The starting design is a nanobody modelled against cytidine deaminase, an enzyme that converts cytidine to uridine. All binding effects described here, like the structures behind them, are inferred by computation and have not been measured.

Target sequence: MENKKLIEMAIEARDNSSYTPYSNFKVGAAVEMEDGSVYSGGNIEISSYSPTNCAERTAIFKAVSEGHREIKKIAIVSSGGETFPCGVCRQVIREFGKDVQIIIATTPEDYKVFTLEELLPHSFGPEDLGVKNV

Starting nanobody: DVQLVESGGGLVQPGGSLRLSCAASGDISRITWMGWYRQAPGKQRELVATIYKDGSTYYADSVKGRFTISRDNAKNTVYLQMNSLRPEDTAVYYCNALASIGLFALRAYWGQGTLVTVSS

Residues are numbered sequentially along each chain, without an antibody numbering scheme. The nanobody's CDR3 loop lies along the target's G36 to S40 strand, hydrogen bonding to it through the backbone, while binder R107 forms a salt bridge with target E66. Binder W33, Y37 and L47 gather around target M1, and the CDR2 tyrosines Y52 and Y58 meet target E2. This design is the first lead, and each candidate is built from and compared with the current lead.

## Candidate 1

What happens when CDR3 takes both A99S and A105V?

The pair is expected to hurt badly. In the lead, binder A99 has no stable contact with the target and A105 rests against target Y39. With an added hydroxyl at one position and a branched side chain at the other, the nanobody has no reliable predicted placement. Neither mutation can be blamed individually, and both are dropped.

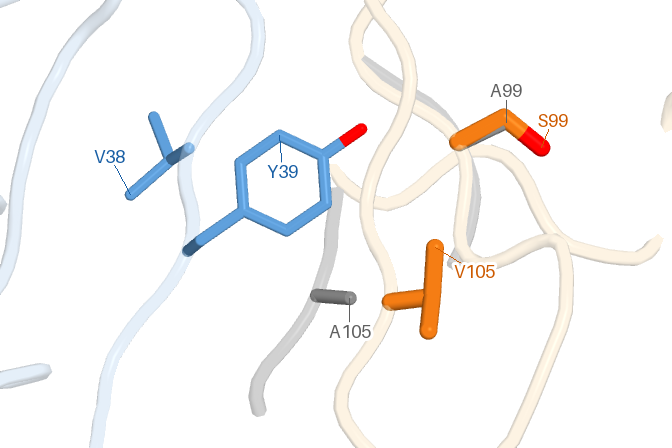
A99S and A105V are overlaid on the earlier pose near target V38 and Y39, with old side chains gray, new ones orange and target residues blue. Each close-up shows one of several predicted models, with close polar atoms joined by dashes; the text goes by what most predictions agree on, which may be fewer bonds.

## Candidate 2

How does L106E, in CDR3, affect the design?

It is expected to hurt severely, so the lead stays. Binder L106 lies against target M9 and shares a backbone hydrogen bond with V38. The glutamate version yields no trustworthy pose, plausibly because a charge is costly to bury beside these nonpolar residues.

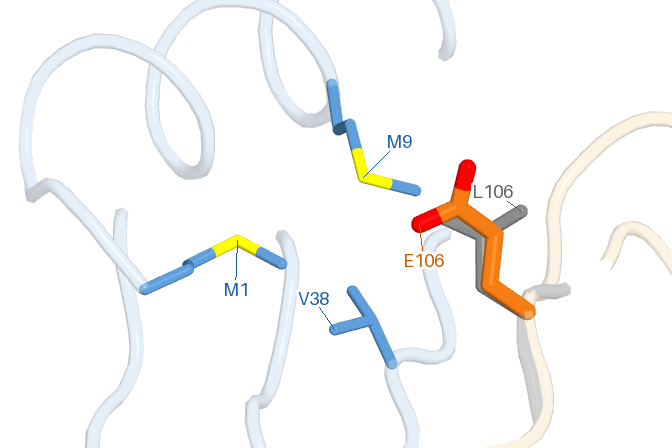
L106E is overlaid on the earlier pose beside target M1, M9 and V38.

## Candidate 3

What does L106Y do at the same position?

Tyrosine is expected to help, and this candidate becomes the current lead. It keeps the backbone bond to target V38 and packs against V38 as well as M9. Binder W33 also gains contact with M9. The broad ring probably covers this hydrophobic patch more fully than leucine does.

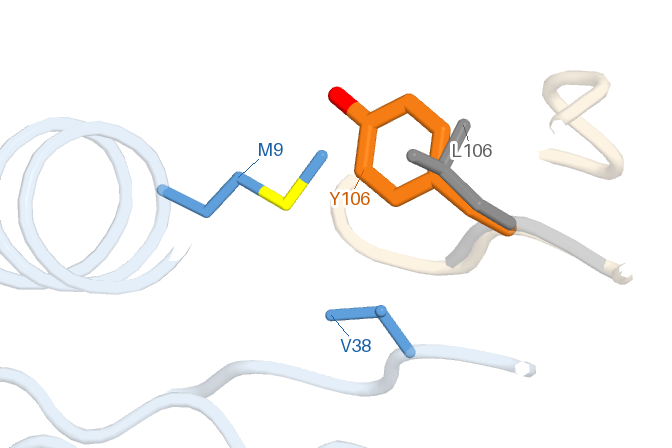
L106Y is shown with target M9 and V38.

## Candidate 4

How do the CDR3 mutations L98N and R107I fare together?

They are expected to hurt a great deal, and neither is kept. Binder position 98 trades packing on target V38 for a hydrogen bond to the G36 backbone. Position 107 gives up its salt bridge with target E66 and leans on Y39. Binder W33 picks up contact with V38, but the new contacts apparently cannot compensate. Either mutation, or both, could be responsible.

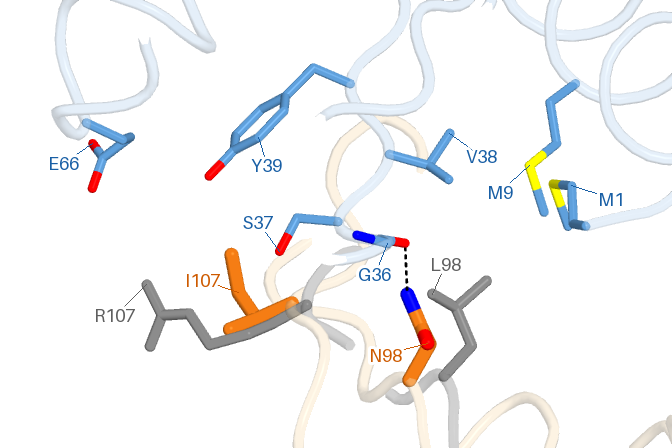
L98N and R107I are shown amid target M1, M9, G36 to Y39 and E66.

## Candidate 5

What follows from combining F104G and A108P in CDR3?

This combination is expected to hurt heavily, leaving the lead unchanged. Glycine removes the ring that touches target E12, A13, N16, S17 and S40, though the backbone still bonds to S40. Proline sits against target G36 and S37 but loses alanine's backbone bond to S37, perhaps because it has no amide hydrogen to donate.

Elsewhere, binder L103 gains a backbone bond to target K62, but the links from binder Y37 to M1, R107 to E66 and W110 to D35 disappear.

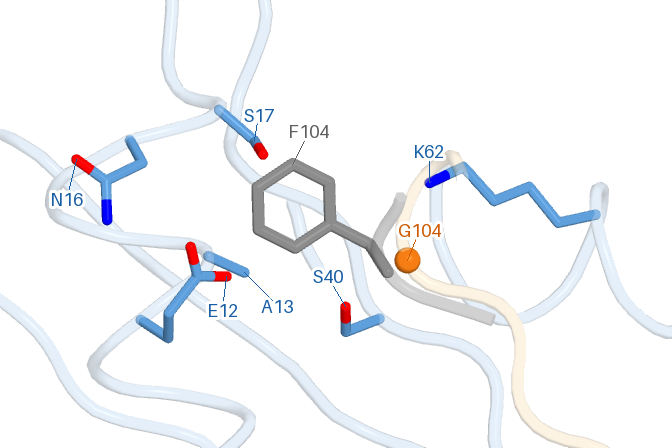
F104G is shown with target E12, A13, N16, S17, S40 and K62.

## Candidate 6

What if F104G is paired with A105V?

These two are expected to help, and both enter the current lead. Binder G104 keeps the backbone bond to target S40, and the backbones of G104 and L103 now hydrogen bond to target K62. V105 packs on Y39, as alanine does. The gain comes despite losing the phenylalanine's packing and the R107 salt bridge.

Glycine may let the loop settle closer while valine favors a strand shape, but neither is tested alone. In hindsight, suspicion falls on A108P in candidate 5 and, less firmly, on A99S in candidate 1.

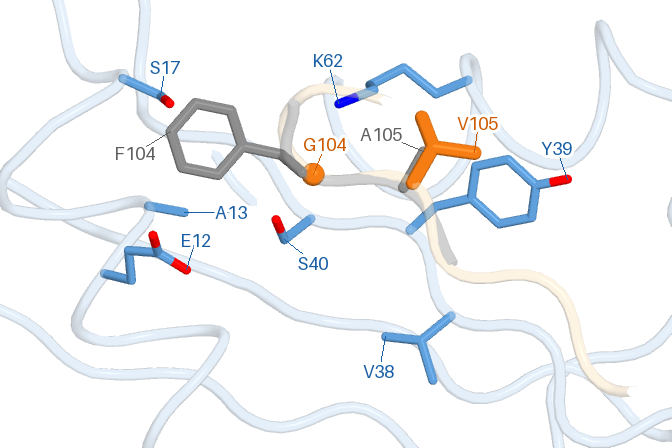
F104G and A105V are shown among target E12, A13, S17, V38 to S40 and K62.

## Candidate 7

What is the effect of A108T, further along CDR3?

A108T is expected to hurt sharply and is discarded. Binder A108 nestles against target G36, with its backbone bonded to S37. With threonine there, no dependable pose emerges. Read alongside the proline candidate, this suggests a tight spot suited to a small residue with an ordinary backbone.

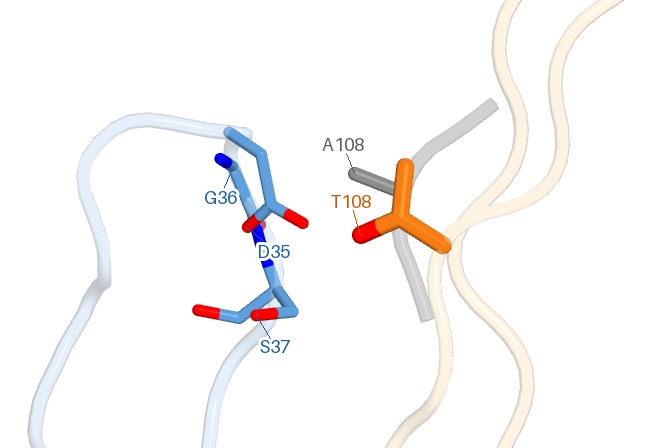
A108T is shown beside target D35, G36 and S37.

## Candidate 8

Does L103H, in CDR3, change the picture?

It is expected to make little difference, so the lead stands. Leucine and histidine both reach target K62 through the backbone, which may explain why the side chain matters little. Binder G104 adds a bond to target S40 and the R107 salt bridge returns, without a clear benefit.

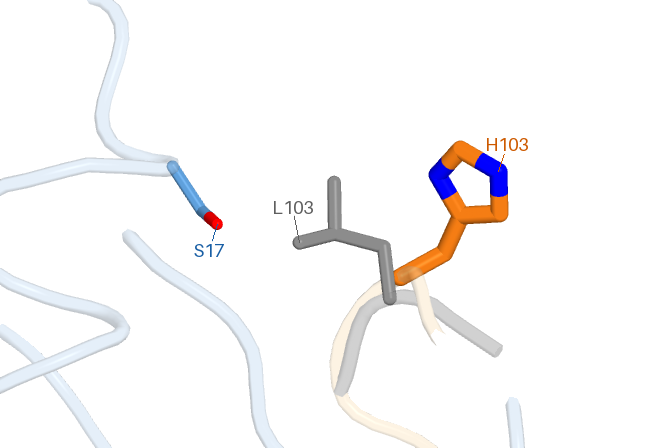
L103H is shown near target S17.

## Candidate 9

In CDR2, what comes of Y52D?

The mutation is expected to help and is carried into the current lead. Binder Y52 hydrogen bonds to target E2 and packs against K5, whereas aspartate forms a salt bridge with K5. Binder W33 and T50 take over hydrogen bonding to E2, with T50 also packing against it, while W33 leaves M9. The short acidic side chain seems to complement the lysine and make room for its neighbors around E2.

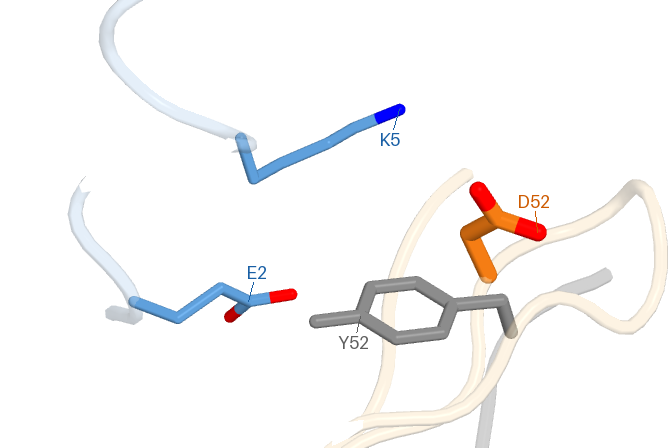
Y52D is shown with target E2 and K5.

## Candidate 10

Back in CDR3, how does L103V compare?

Predicted binding is about the same, and valine is not adopted. The backbone bond to target K62 persists, again suggesting a tolerant position. Binder D52 comes near the like-charged target E8, and the R107 salt bridge, present in the current lead, drops out, with little net effect.

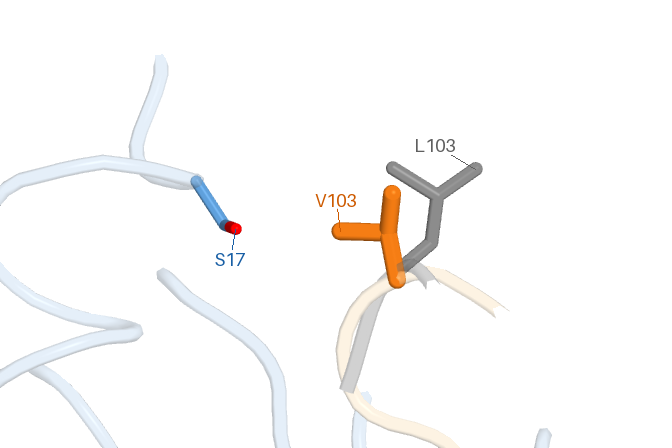
L103V is shown near target S17.

## Candidate 11

What does Y58L do in CDR2?

It is expected to hurt considerably, so tyrosine stays. Both side chains pack against target E2, and binder W33 even gains packing there. The contacts do not explain the drop, although a flat ring may support the glutamate better than a branched chain can.

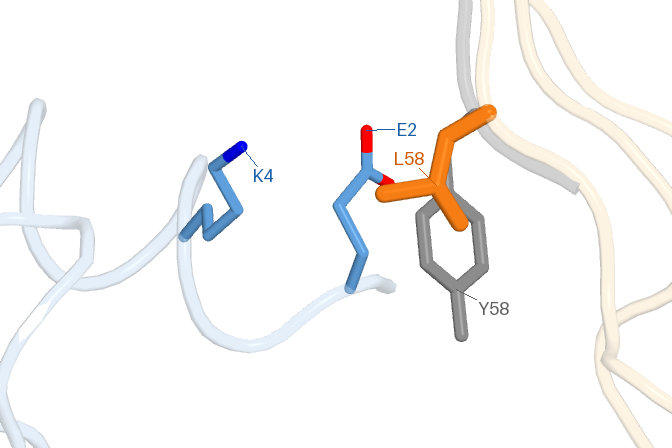
Y58L is shown beside target E2 and K4.

## Candidate 12

What happens if Y106L restores the original CDR3 leucine?

The reversal is expected to hurt greatly and is rejected. Leucine touches the same target residues, M9 and V38, and retains the backbone bond, so the contacts alone give no reason. The result agrees with candidate 3, however, suggesting that how fully the patch is covered matters.

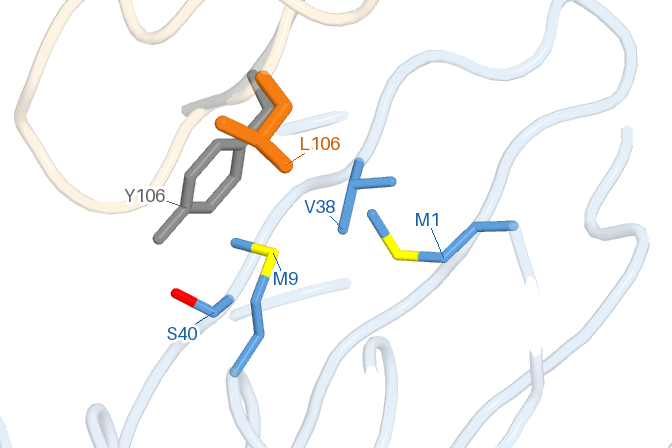
Y106L is shown with target M1, M9, V38 and S40.

## Candidate 13

How does the design respond to Y58R in CDR2?

Arginine is expected to hurt substantially, and the lead holds. It packs on target E2 without forming a salt bridge and brings positive charge close to target K4. Binder W33 loses its hydrogen bond to E2, and T50 its packing there. Repulsion may contribute, but uncharged leucine also fares poorly, so losing the tyrosine is the likelier common cause.

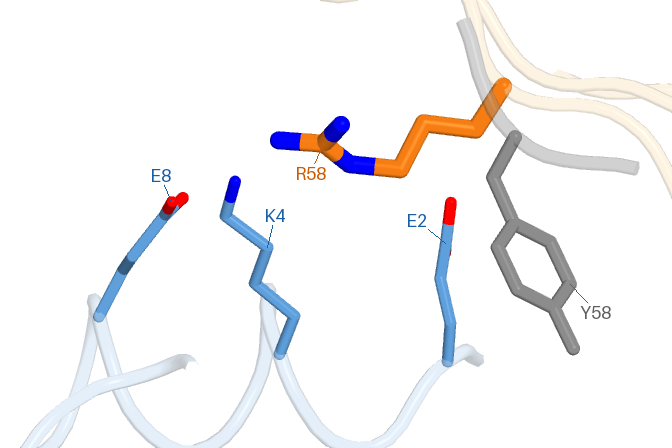
Y58R is shown among target E2, K4 and E8.

## Candidate 14

What about Y106M in CDR3?

This mutation is expected to hurt markedly and is set aside. Methionine keeps the backbone bond to target V38, but its side chain lies against M1 and M9 instead of M9 and V38. Binder W33 also loses contact with target K5. A flexible hydrophobic chain appears to be a poor substitute for the ring.

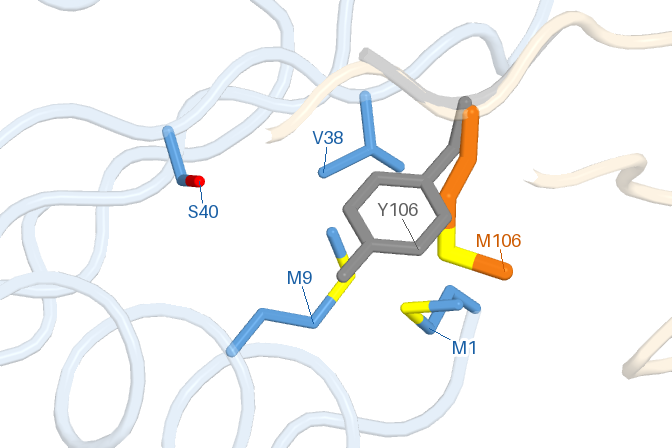
Y106M is shown with target M1, M9, V38 and S40.

## Candidate 15

Where does Y106D leave the design?

Aspartate is expected to hurt badly, so tyrosine remains. It replaces the ring over target M9 and V38 with a short, charged group, and the model finds no convincing placement. As with glutamate, the likely problem is an acid facing a hydrophobic surface.

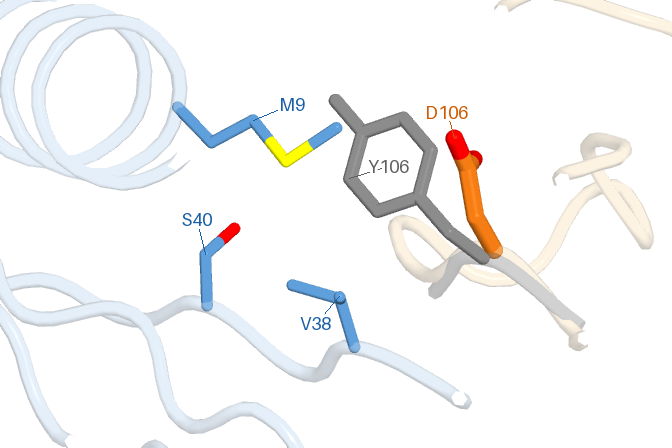
Y106D is overlaid on the earlier pose near target M9, V38 and S40.

## Candidate 16

What results from L98P, near the start of CDR3?

Proline is expected to hurt severely and is not kept. In the current lead, binder L98 packs on target M1, while proline makes no lasting contact. Binder L47 also loses M1, W33 its bond to E2 and T50 its packing on E2, although W33 regains M9. Removing the leucine or constraining the backbone probably unsettles the hold on the target's N-terminus.

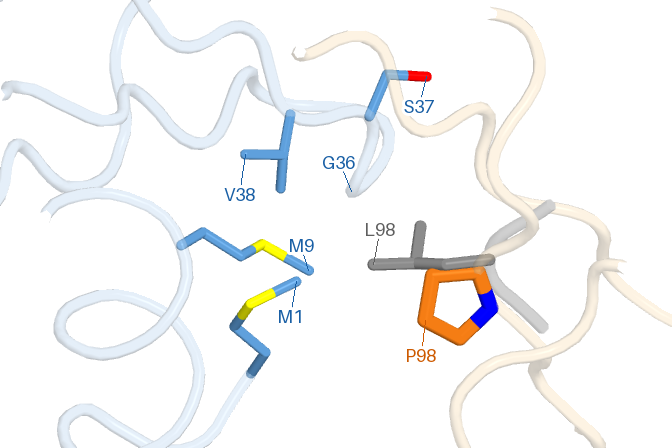
L98P is shown with target M1, M9 and G36 to V38.

## The final design

The best design is candidate 9, which carries Y52D, F104G, A105V and L106Y. Its interface is modelled with confidence, and it is predicted to bind far better than the starting nanobody.

Final nanobody: DVQLVESGGGLVQPGGSLRLSCAASGDISRITWMGWYRQAPGKQRELVATIDKDGSTYYADSVKGRFTISRDNAKNTVYLQMNSLRPEDTAVYYCNALASIGLGVYRAYWGQGTLVTVSS

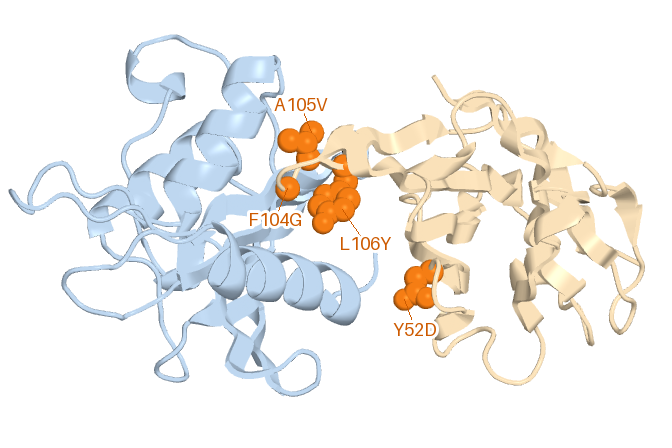
The final complex shows the target in pale blue and the binder in pale orange, with side chains that differ from the start as orange spheres.

## What this target wants

The predictions favor a CDR3 whose backbone bonds to the target strand, with binder 104 at S40, 106 at V38 and 108 at S37. Tyrosine is the preferred residue tried at 106, covering target M9 and V38. Glycine at 104 and valine at 105 are favored as a pair, and 108 does best as alanine. Position 103 accepts leucine, histidine or valine, while the salt bridge from R107 to target E66 appears dispensable.

Around the target's N-terminus, the predictions favor binder L98, W33 and L47 against M1, Y58 against E2, hydrogen bonds from W33 and T50 to E2, and an aspartate at 52 facing K5. They argue against acids or aliphatic replacements at 106, leucine or arginine at 58, threonine at 108, and proline at 98 and probably 108.